The target, a bacterial antitoxin of the HicB family, offers this minibinder a surface made of a helix, short strands and the loops around them. Nonpolar side chains and exposed backbone lie in the middle, with mostly acidic residues around the rim.

Target sequence: MKKSNHYLKIVEWSEEDQCYVGTCPGLMLGGIHGDDEAKVYKELCQAVEEWIEIYQKDQDPLPESTAGKEYSGKFVVRVGRDLHKALAIDALRHGESLNAYCVNKLREERSPNEGNRRMQGSSRRACTPSSSKKTLMHPSRRFRENRDDV

Starting binder: MSEGEREELIKQIRRLAEPMARQMMRTVEEGLAAGMSPEEIRAEAESKLGYNIRKFFEALAQL

Folding the sequences together gives this model.
Amino acid sequence: MKKSNHYLKIVEWSEEDQCYVGTCPGLMLGGIHGDDEAKVYKELCQAVEEWIEIYQKDQDPLPESTAGKEYSGKFVVRVGRDLHKALAIDALRHGESLNAYCVNKLREERSPNEGNRRMQGSSRRACTPSSSKKTLMHPSRRFRENRDDV
Amino acid sequence: MSEGEREELIKQIRRLAEPMARQMMRTVEEGLAAGMSPEEIRAEAESKLGYNIRKFFEALAQL
């Protein structure tokens, strides 16, 4: 019955940092970074345990669980009158219901790479790749701090 | 940002300091065991801590 099992651990390549970054959203600030993905994951597991100890030492409640949850697919968002109106009008312009329009926008924001592909029936990549996504505007810049052998 | 969100962010910033201190000491201990010079140990510590130093100050800037 490990409390760390209730928290989602993420390890992914970071283009900004040019290394793997391990995080635990909702539980910890910051993370683990490094060039070895497996080592980053192992250190992330240790970091999650340390953060749980910190919450307990502070006598603070642990954050809500982020792993192993079931989701209904329904939730309520209070977007305010101005945004509600703008979304409703934009949905009309696209010939979509408000719900469908919002879902499409949320889906696009969550996975920008999927937004570059045309919607297709049976084939996921039936069309030419989009060239308008501009993955990088300028060369990636590294800190001048000693991340490399200086 | 609400007052509650601000208070929670301050707590998260404070909580990050302890893992950073542990990482610093771990890096020093490992470097000494490996026979690294003080300068080599400093460079390694700066490299390993750089990510969380950046995250610390990014969070601070939101206050």
């Amino acid at each position: 019955m490990k409390k760390s099992n209730h928290y989602l651990k993420i390890v992914e390549w970071s283009e900004e940092d040019q290394c793997y970054v391990g995080t635990c959203p909702g539980l910890m600030l910051g993370g683990i970074h490094g060039d070895d993905e497996a080592k980053v994951y192992k250190e992330l597991c240790q970091a999650v345990e340390e953060w749980i100890e910190i919450y307990q030492k502070d006598q603070d409640p642990l954050p809500e669980s982020t792993a192993g949850k079931e989701y209904s697919g329904k939730f309520v968002v209070r977007v305010g009158r101005d945004l509600h109106k703008a979304l409703a009008i934009d949905a009309l312009r696209h010939g979509e219901s408000l719900n469908a329009y919002c879902v499409n926008k949320l889906r696009e924001e969550r996975s920008p790479n999927e937004g570059n592909r045309r919607m297709q029936g049976s084939s996921r990549r039936a069309c030419t790749p989009s060239s308008s996504k501009k993955t990088l505007m300028h060369p990636s810049r590294r800190f001048r701090e000693n991340r490399d052998d200086v | 940002m609400s007052e509650g969100e601000r208070e929670e962010l301050i707590k998260q910033i404070r909580r990050l300091a302890e893992p950073m201190a542990r990482q610093m000491m771990r890096t020093v201990e490992e470097g000494l065991a490996a026979g690294m010079s003080p300068e080599e140990i400093r460079a390694e510590a700066e490299s390993k801590l750089g990510y969380n130093i950046r995250k610390f100050f990014e969070a601070l800037a939101q206050l």

The binder's first helix lies along target W51, I54 and Y55, while its second crosses the target's G30 to H33 stretch. All structures and binding effects here are computed, not measured. Each trial is compared with the reference, the best design so far, and every change is to the binder.

## Trial 1: Y51K

What happens when lysine replaces this helix 2 tyrosine?

Prediction: Y51K ranks far lower. The tyrosine rests against target D17, V21, G30, G31 and H33, whereas lysine keeps only D17 and H33, and the binder shifts. A slender, charged chain probably cannot cover this patch as a flat ring does.

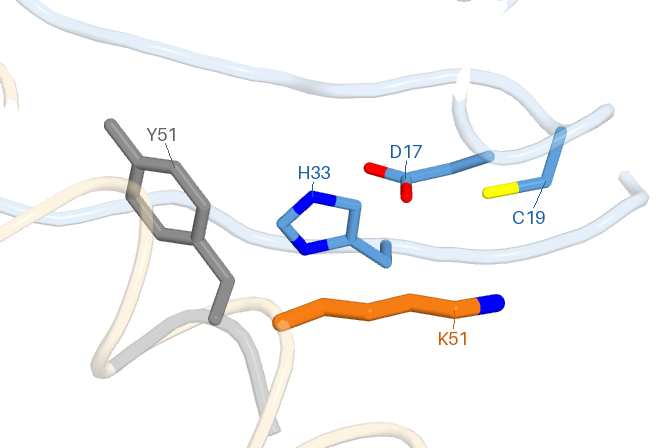
Y51K near target D17, C19 and H33, with the old side chain gray, the new one orange and the target's residues blue. Throughout, dashed lines are the polar contacts of just the one model drawn; the discussion ignores those that don't recur across predictions.

## Trial 2: I13N and E18K

How does helix 1 take an added amide and a reversed charge?

Prediction: The pair is severely damaging, leaving no reliable binding mode. In the reference, I13 only grazes target L29, while E18 meets I54 and forms a salt bridge with K57. Lysine could repel K57, and asparagine could weaken the binder's own core, but their effects cannot be separated.

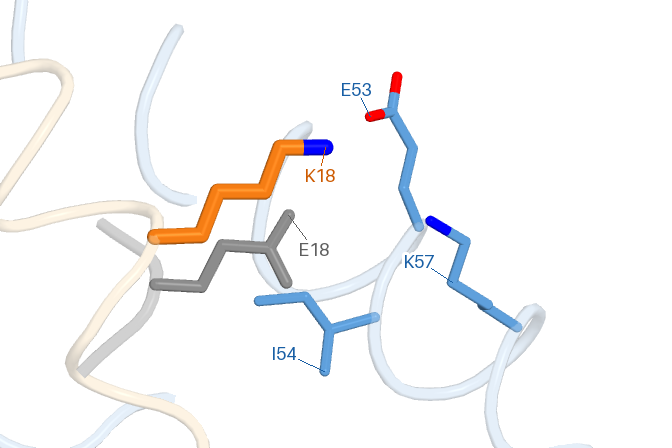
E18K with target E53, I54 and K57.

## Trial 3: E46R and K55A

What follows from swapping one charge on helix 2 and removing another?

Prediction: This variant is a poorer binder. Neither residue at position 46 steadily touches the target. K55 lies against target G30, which alanine hardly reaches, and binder Y51 loses contact with target D17. Reduced coverage may explain the drop, though E46R could contribute.

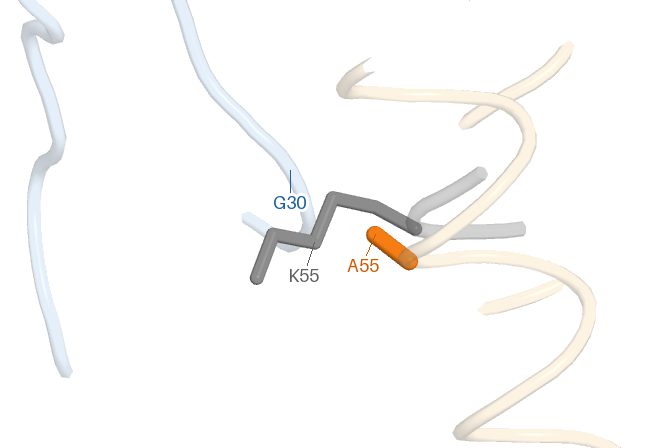
K55A beside target G30.

## Trial 4: R15I and A59L

Do two branched, nonpolar side chains suit the interface?

Prediction: Together they are strongly deleterious, and the model cannot place the binder with confidence. R15 normally lies across target W51, I54 and Y55 and pairs with D58 and D60, salt bridges that isoleucine cannot make. A59 touches target L29, where leucine would need more room. Either change could be responsible.

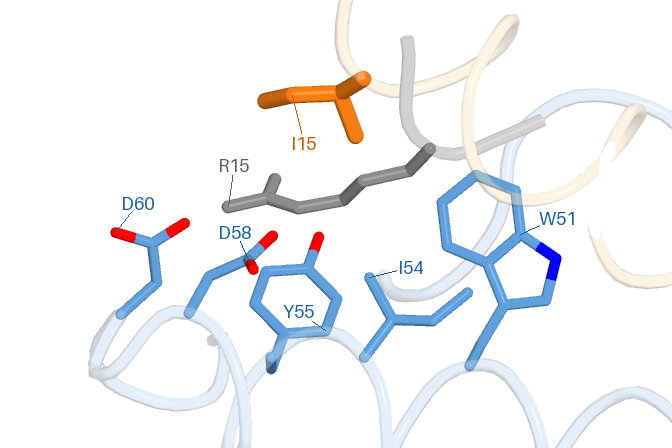
R15I with target W51, I54, Y55, D58 and D60.

## Trial 5: A59L

What does the leucine do by itself?

Prediction: A59L alone ranks far lower, again without a dependable pose. Alanine's methyl group seems to fit a tight space against target L29. Since leucine is enough to cause a collapse, trial 4 says little about R15I.

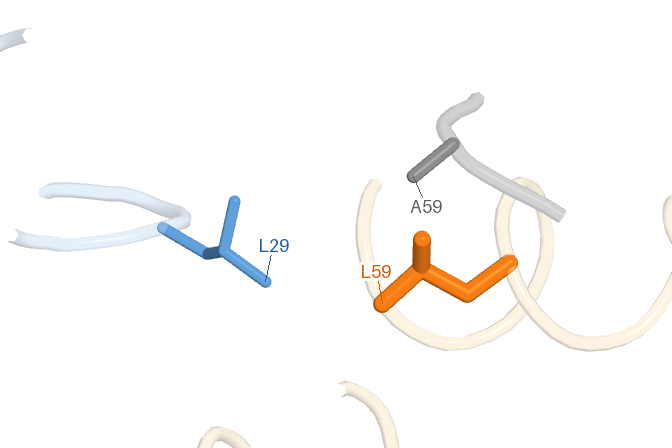
A59L beside target L29.

## Trial 6: S47D and R54K

How does helix 2 fare with a new aspartate and lysine in place of arginine?

Prediction: The pair outperforms the reference in silico. D47 keeps serine's backbone hydrogen bond to target H33, and K54 keeps arginine's salt bridges with E16 and D17. These unchanged contacts do not explain the gain, and neither change can take sole credit. Both enter the reference.

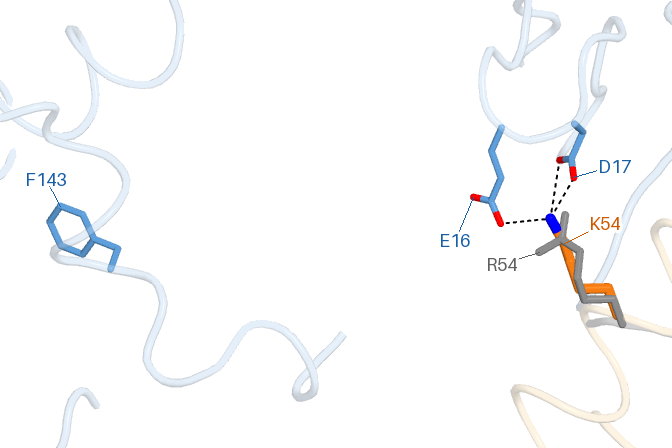
R54K with target E16, D17 and F143.

## Trial 7: Q62P

What is the effect of proline near the binder's C-terminus?

Prediction: Q62P is highly damaging. Neither residue has a steady target contact, yet the pose shifts. Binder Q12 loses its hydrogen bonds to target Y55 and the L27 backbone, and binder L16 leaves target L29. Proline lacks a backbone NH and may distort the end of helix 2, disturbing the interface indirectly.

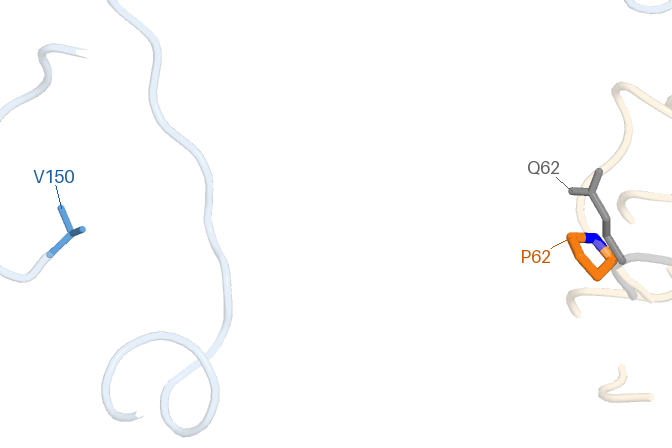
Q62P with target V150.

## Trial 8: P19F

What if an aromatic ring replaces the proline within helix 1?

Prediction: P19F is beneficial. Proline touches target E50, W51 and I54. Phenylalanine keeps the first two and reaches I32 and A47, while binder R22 now leans on I54. The ring plausibly fills a hydrophobic recess between the target's strand and helix, and removing proline may also steady helix 1. The reference now carries S47D, R54K and P19F.

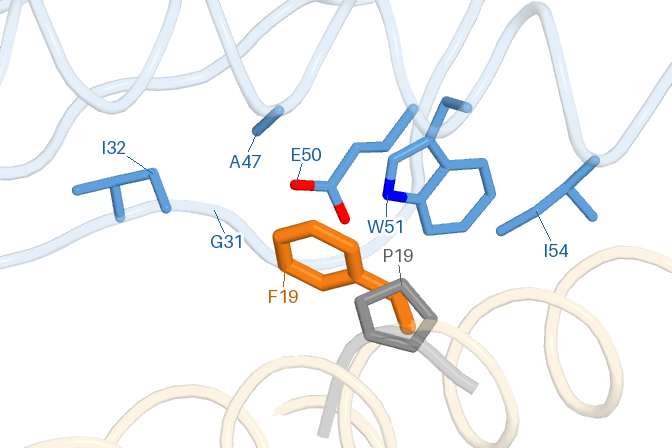
P19F among target G31, I32, A47, E50, W51 and I54.

## Trial 9: L16Y and N52F

How does one more ring on each helix compare?

Prediction: The combination is neutral. Y16 retains leucine's contacts with target L29 and W51 and adds G30, but F52 loses asparagine's hydrogen bond to the G31 backbone. The binder shifts, drawing F19 away from target I32. Gains and losses may cancel, and the reference stays.

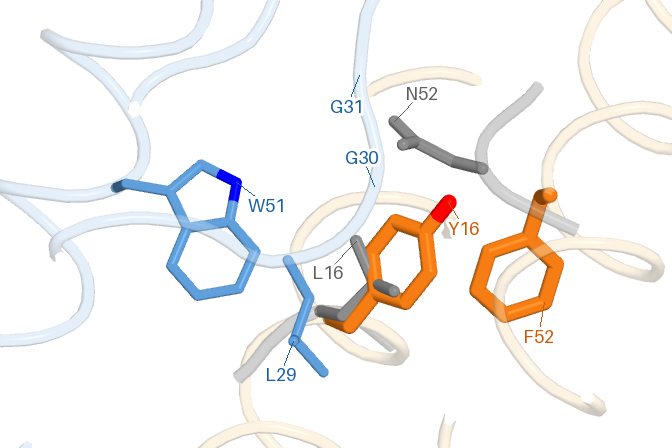
L16Y and N52F with target L29, G30, G31 and W51.

## Trial 10: K11L

What comes of trading this helix 1 lysine for leucine?

Prediction: K11L is tolerated, with no gain. The salt bridge to target D60 disappears, as does the one between binder R15 and target D58, and leucine finds no lasting partner. Such rim charge pairs may be worth little individually because water competes for them.

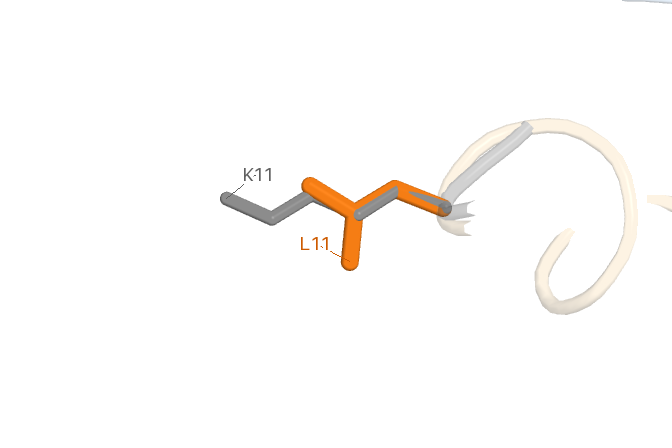
Close-up of K11L.

## Trial 11: K48R

Does it matter which basic residue occupies position 48?

Prediction: K48R ranks about level with the reference. Lysine pairs with target E43 but also sits near the positive K39. Arginine gives up both for a backbone hydrogen bond to H33, apparently an even trade.

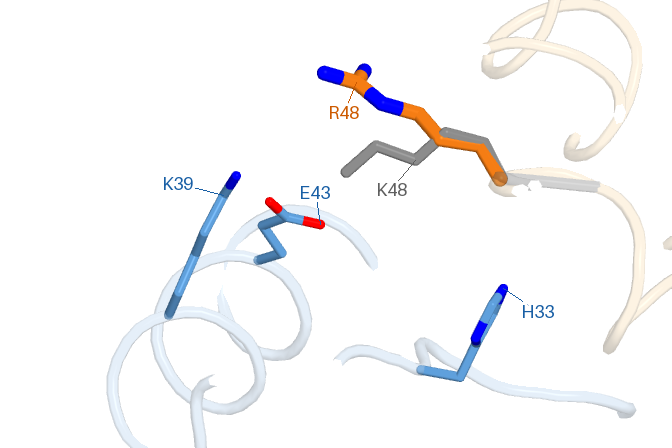
K48R with target H33, K39 and E43.

## Trial 12: R26D

What does reversing this helix 1 charge do?

Prediction: R26D is neutral. A salt bridge with target E50 becomes a close approach of two negative charges. That would usually be unfavorable, so the position is probably exposed enough for water to screen it.

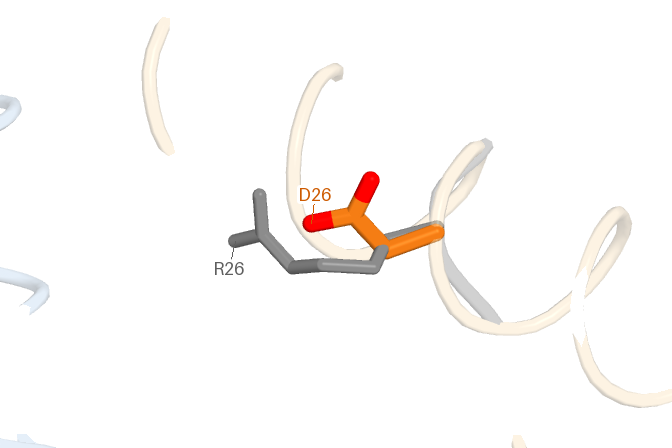
Close-up of R26D.

## Trial 13: R14K and R15Y

How does the binder respond to replacing two neighboring arginines?

Prediction: It performs about as well in silico. K14 loses the salt bridge to target D58. Y15 still covers target W51, I54 and Y55, and hydrogen bonds to D58 and D60 replace the charge pairs. Tyrosine seems to reproduce arginine's combination of a broad surface and a polar tip.

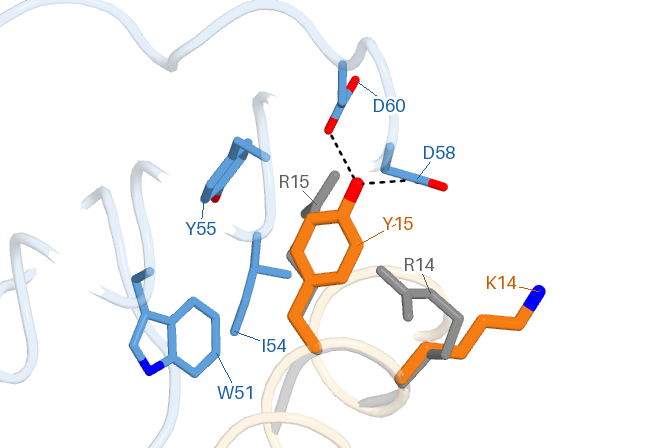
R15Y and R14K with target W51, I54, Y55, D58 and D60.

## Trial 14: L16T and Y51S

What happens with a small, hydroxyl-bearing residue on each helix?

Prediction: The result is a much poorer binder. T16 keeps target W51 but loses L29. S51 replaces tyrosine's broad footprint with a hydrogen bond to H33, and the pose moves. Given trial 1, losing the ring is a likely cause, though L16T may add to it.

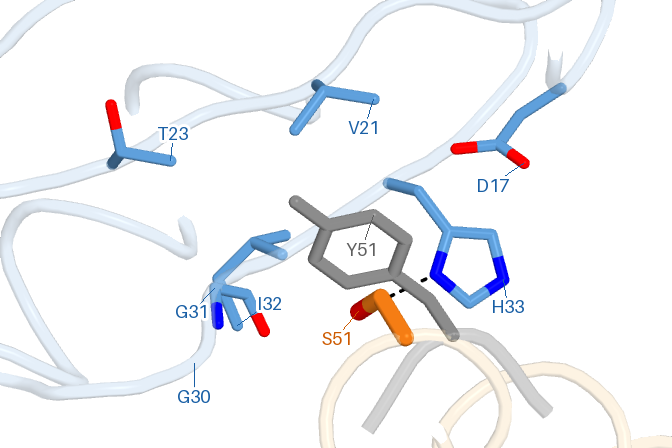
Y51S with target D17, V21, T23, G30, G31, I32 and H33.

## Trial 15: R26K and T27I

How do lysine and isoleucine fare side by side on helix 1?

Prediction: The ranking is essentially unchanged. K26 preserves the salt bridge with target E50, although binder R22 loses its own. Position 27 has no steady target contact before or after. As in trial 12, pairing with E50 appears flexible.

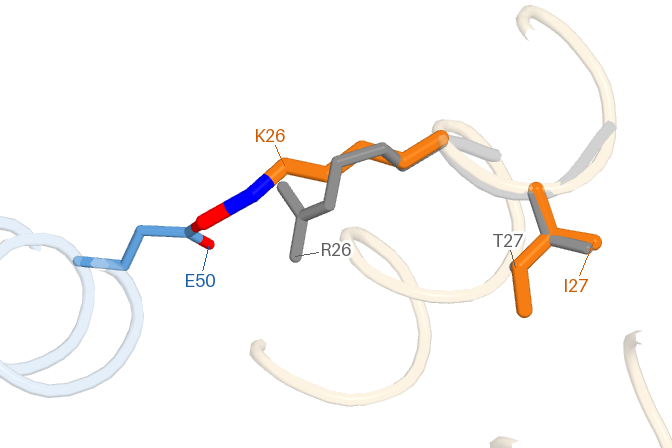
R26K and T27I with target E50.

## Trial 16: L16N

What does a polar residue of similar size do in place of this leucine?

Prediction: L16N is tolerated but not adopted. Asparagine still touches target L29 and W51 and adds a hydrogen bond to the L29 backbone, which may offset the cost of burying an amide.

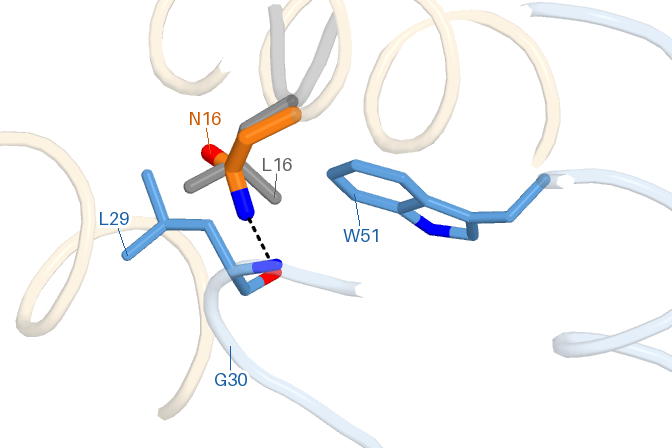
L16N with target L29, G30 and W51.

## What the target wants

The best design comes from trial 8 and carries P19F, S47D and R54K. It is a far better predicted binder than the start, with a confidently modelled interface.

Final binder: MSEGEREELIKQIRRLAEFMARQMMRTVEEGLAAGMSPEEIRAEAEDKLGYNIKKFFEALAQL

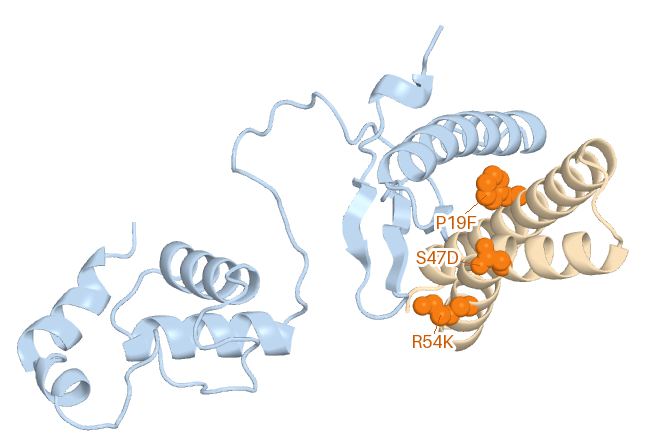
The final complex, with the target pale blue, the binder pale orange and the changed side chains as orange spheres.

The predictions favor two aromatic anchors on the binder: F19 against target I32, A47 and W51, and Y51 across V21, G30, G31 and H33. Position 15 suits arginine or tyrosine, which span the target's nonpolar helix face and reach D58 and D60. Position 16 accepts leucine, asparagine or, alongside N52F, tyrosine, all of which touch both target L29 and W51.

On helix 2, the models favor D47 and K54 together, facing target H33 and the acidic E16 and D17, and a small residue at 59. Rim charges at binder positions 11, 14, 26 and 48 look adjustable. Avoid losing the ring at 51, crowding 59 with leucine or placing proline at 62. The paired changes I13N with E18K, and E46R with K55A, are also predicted to weaken binding.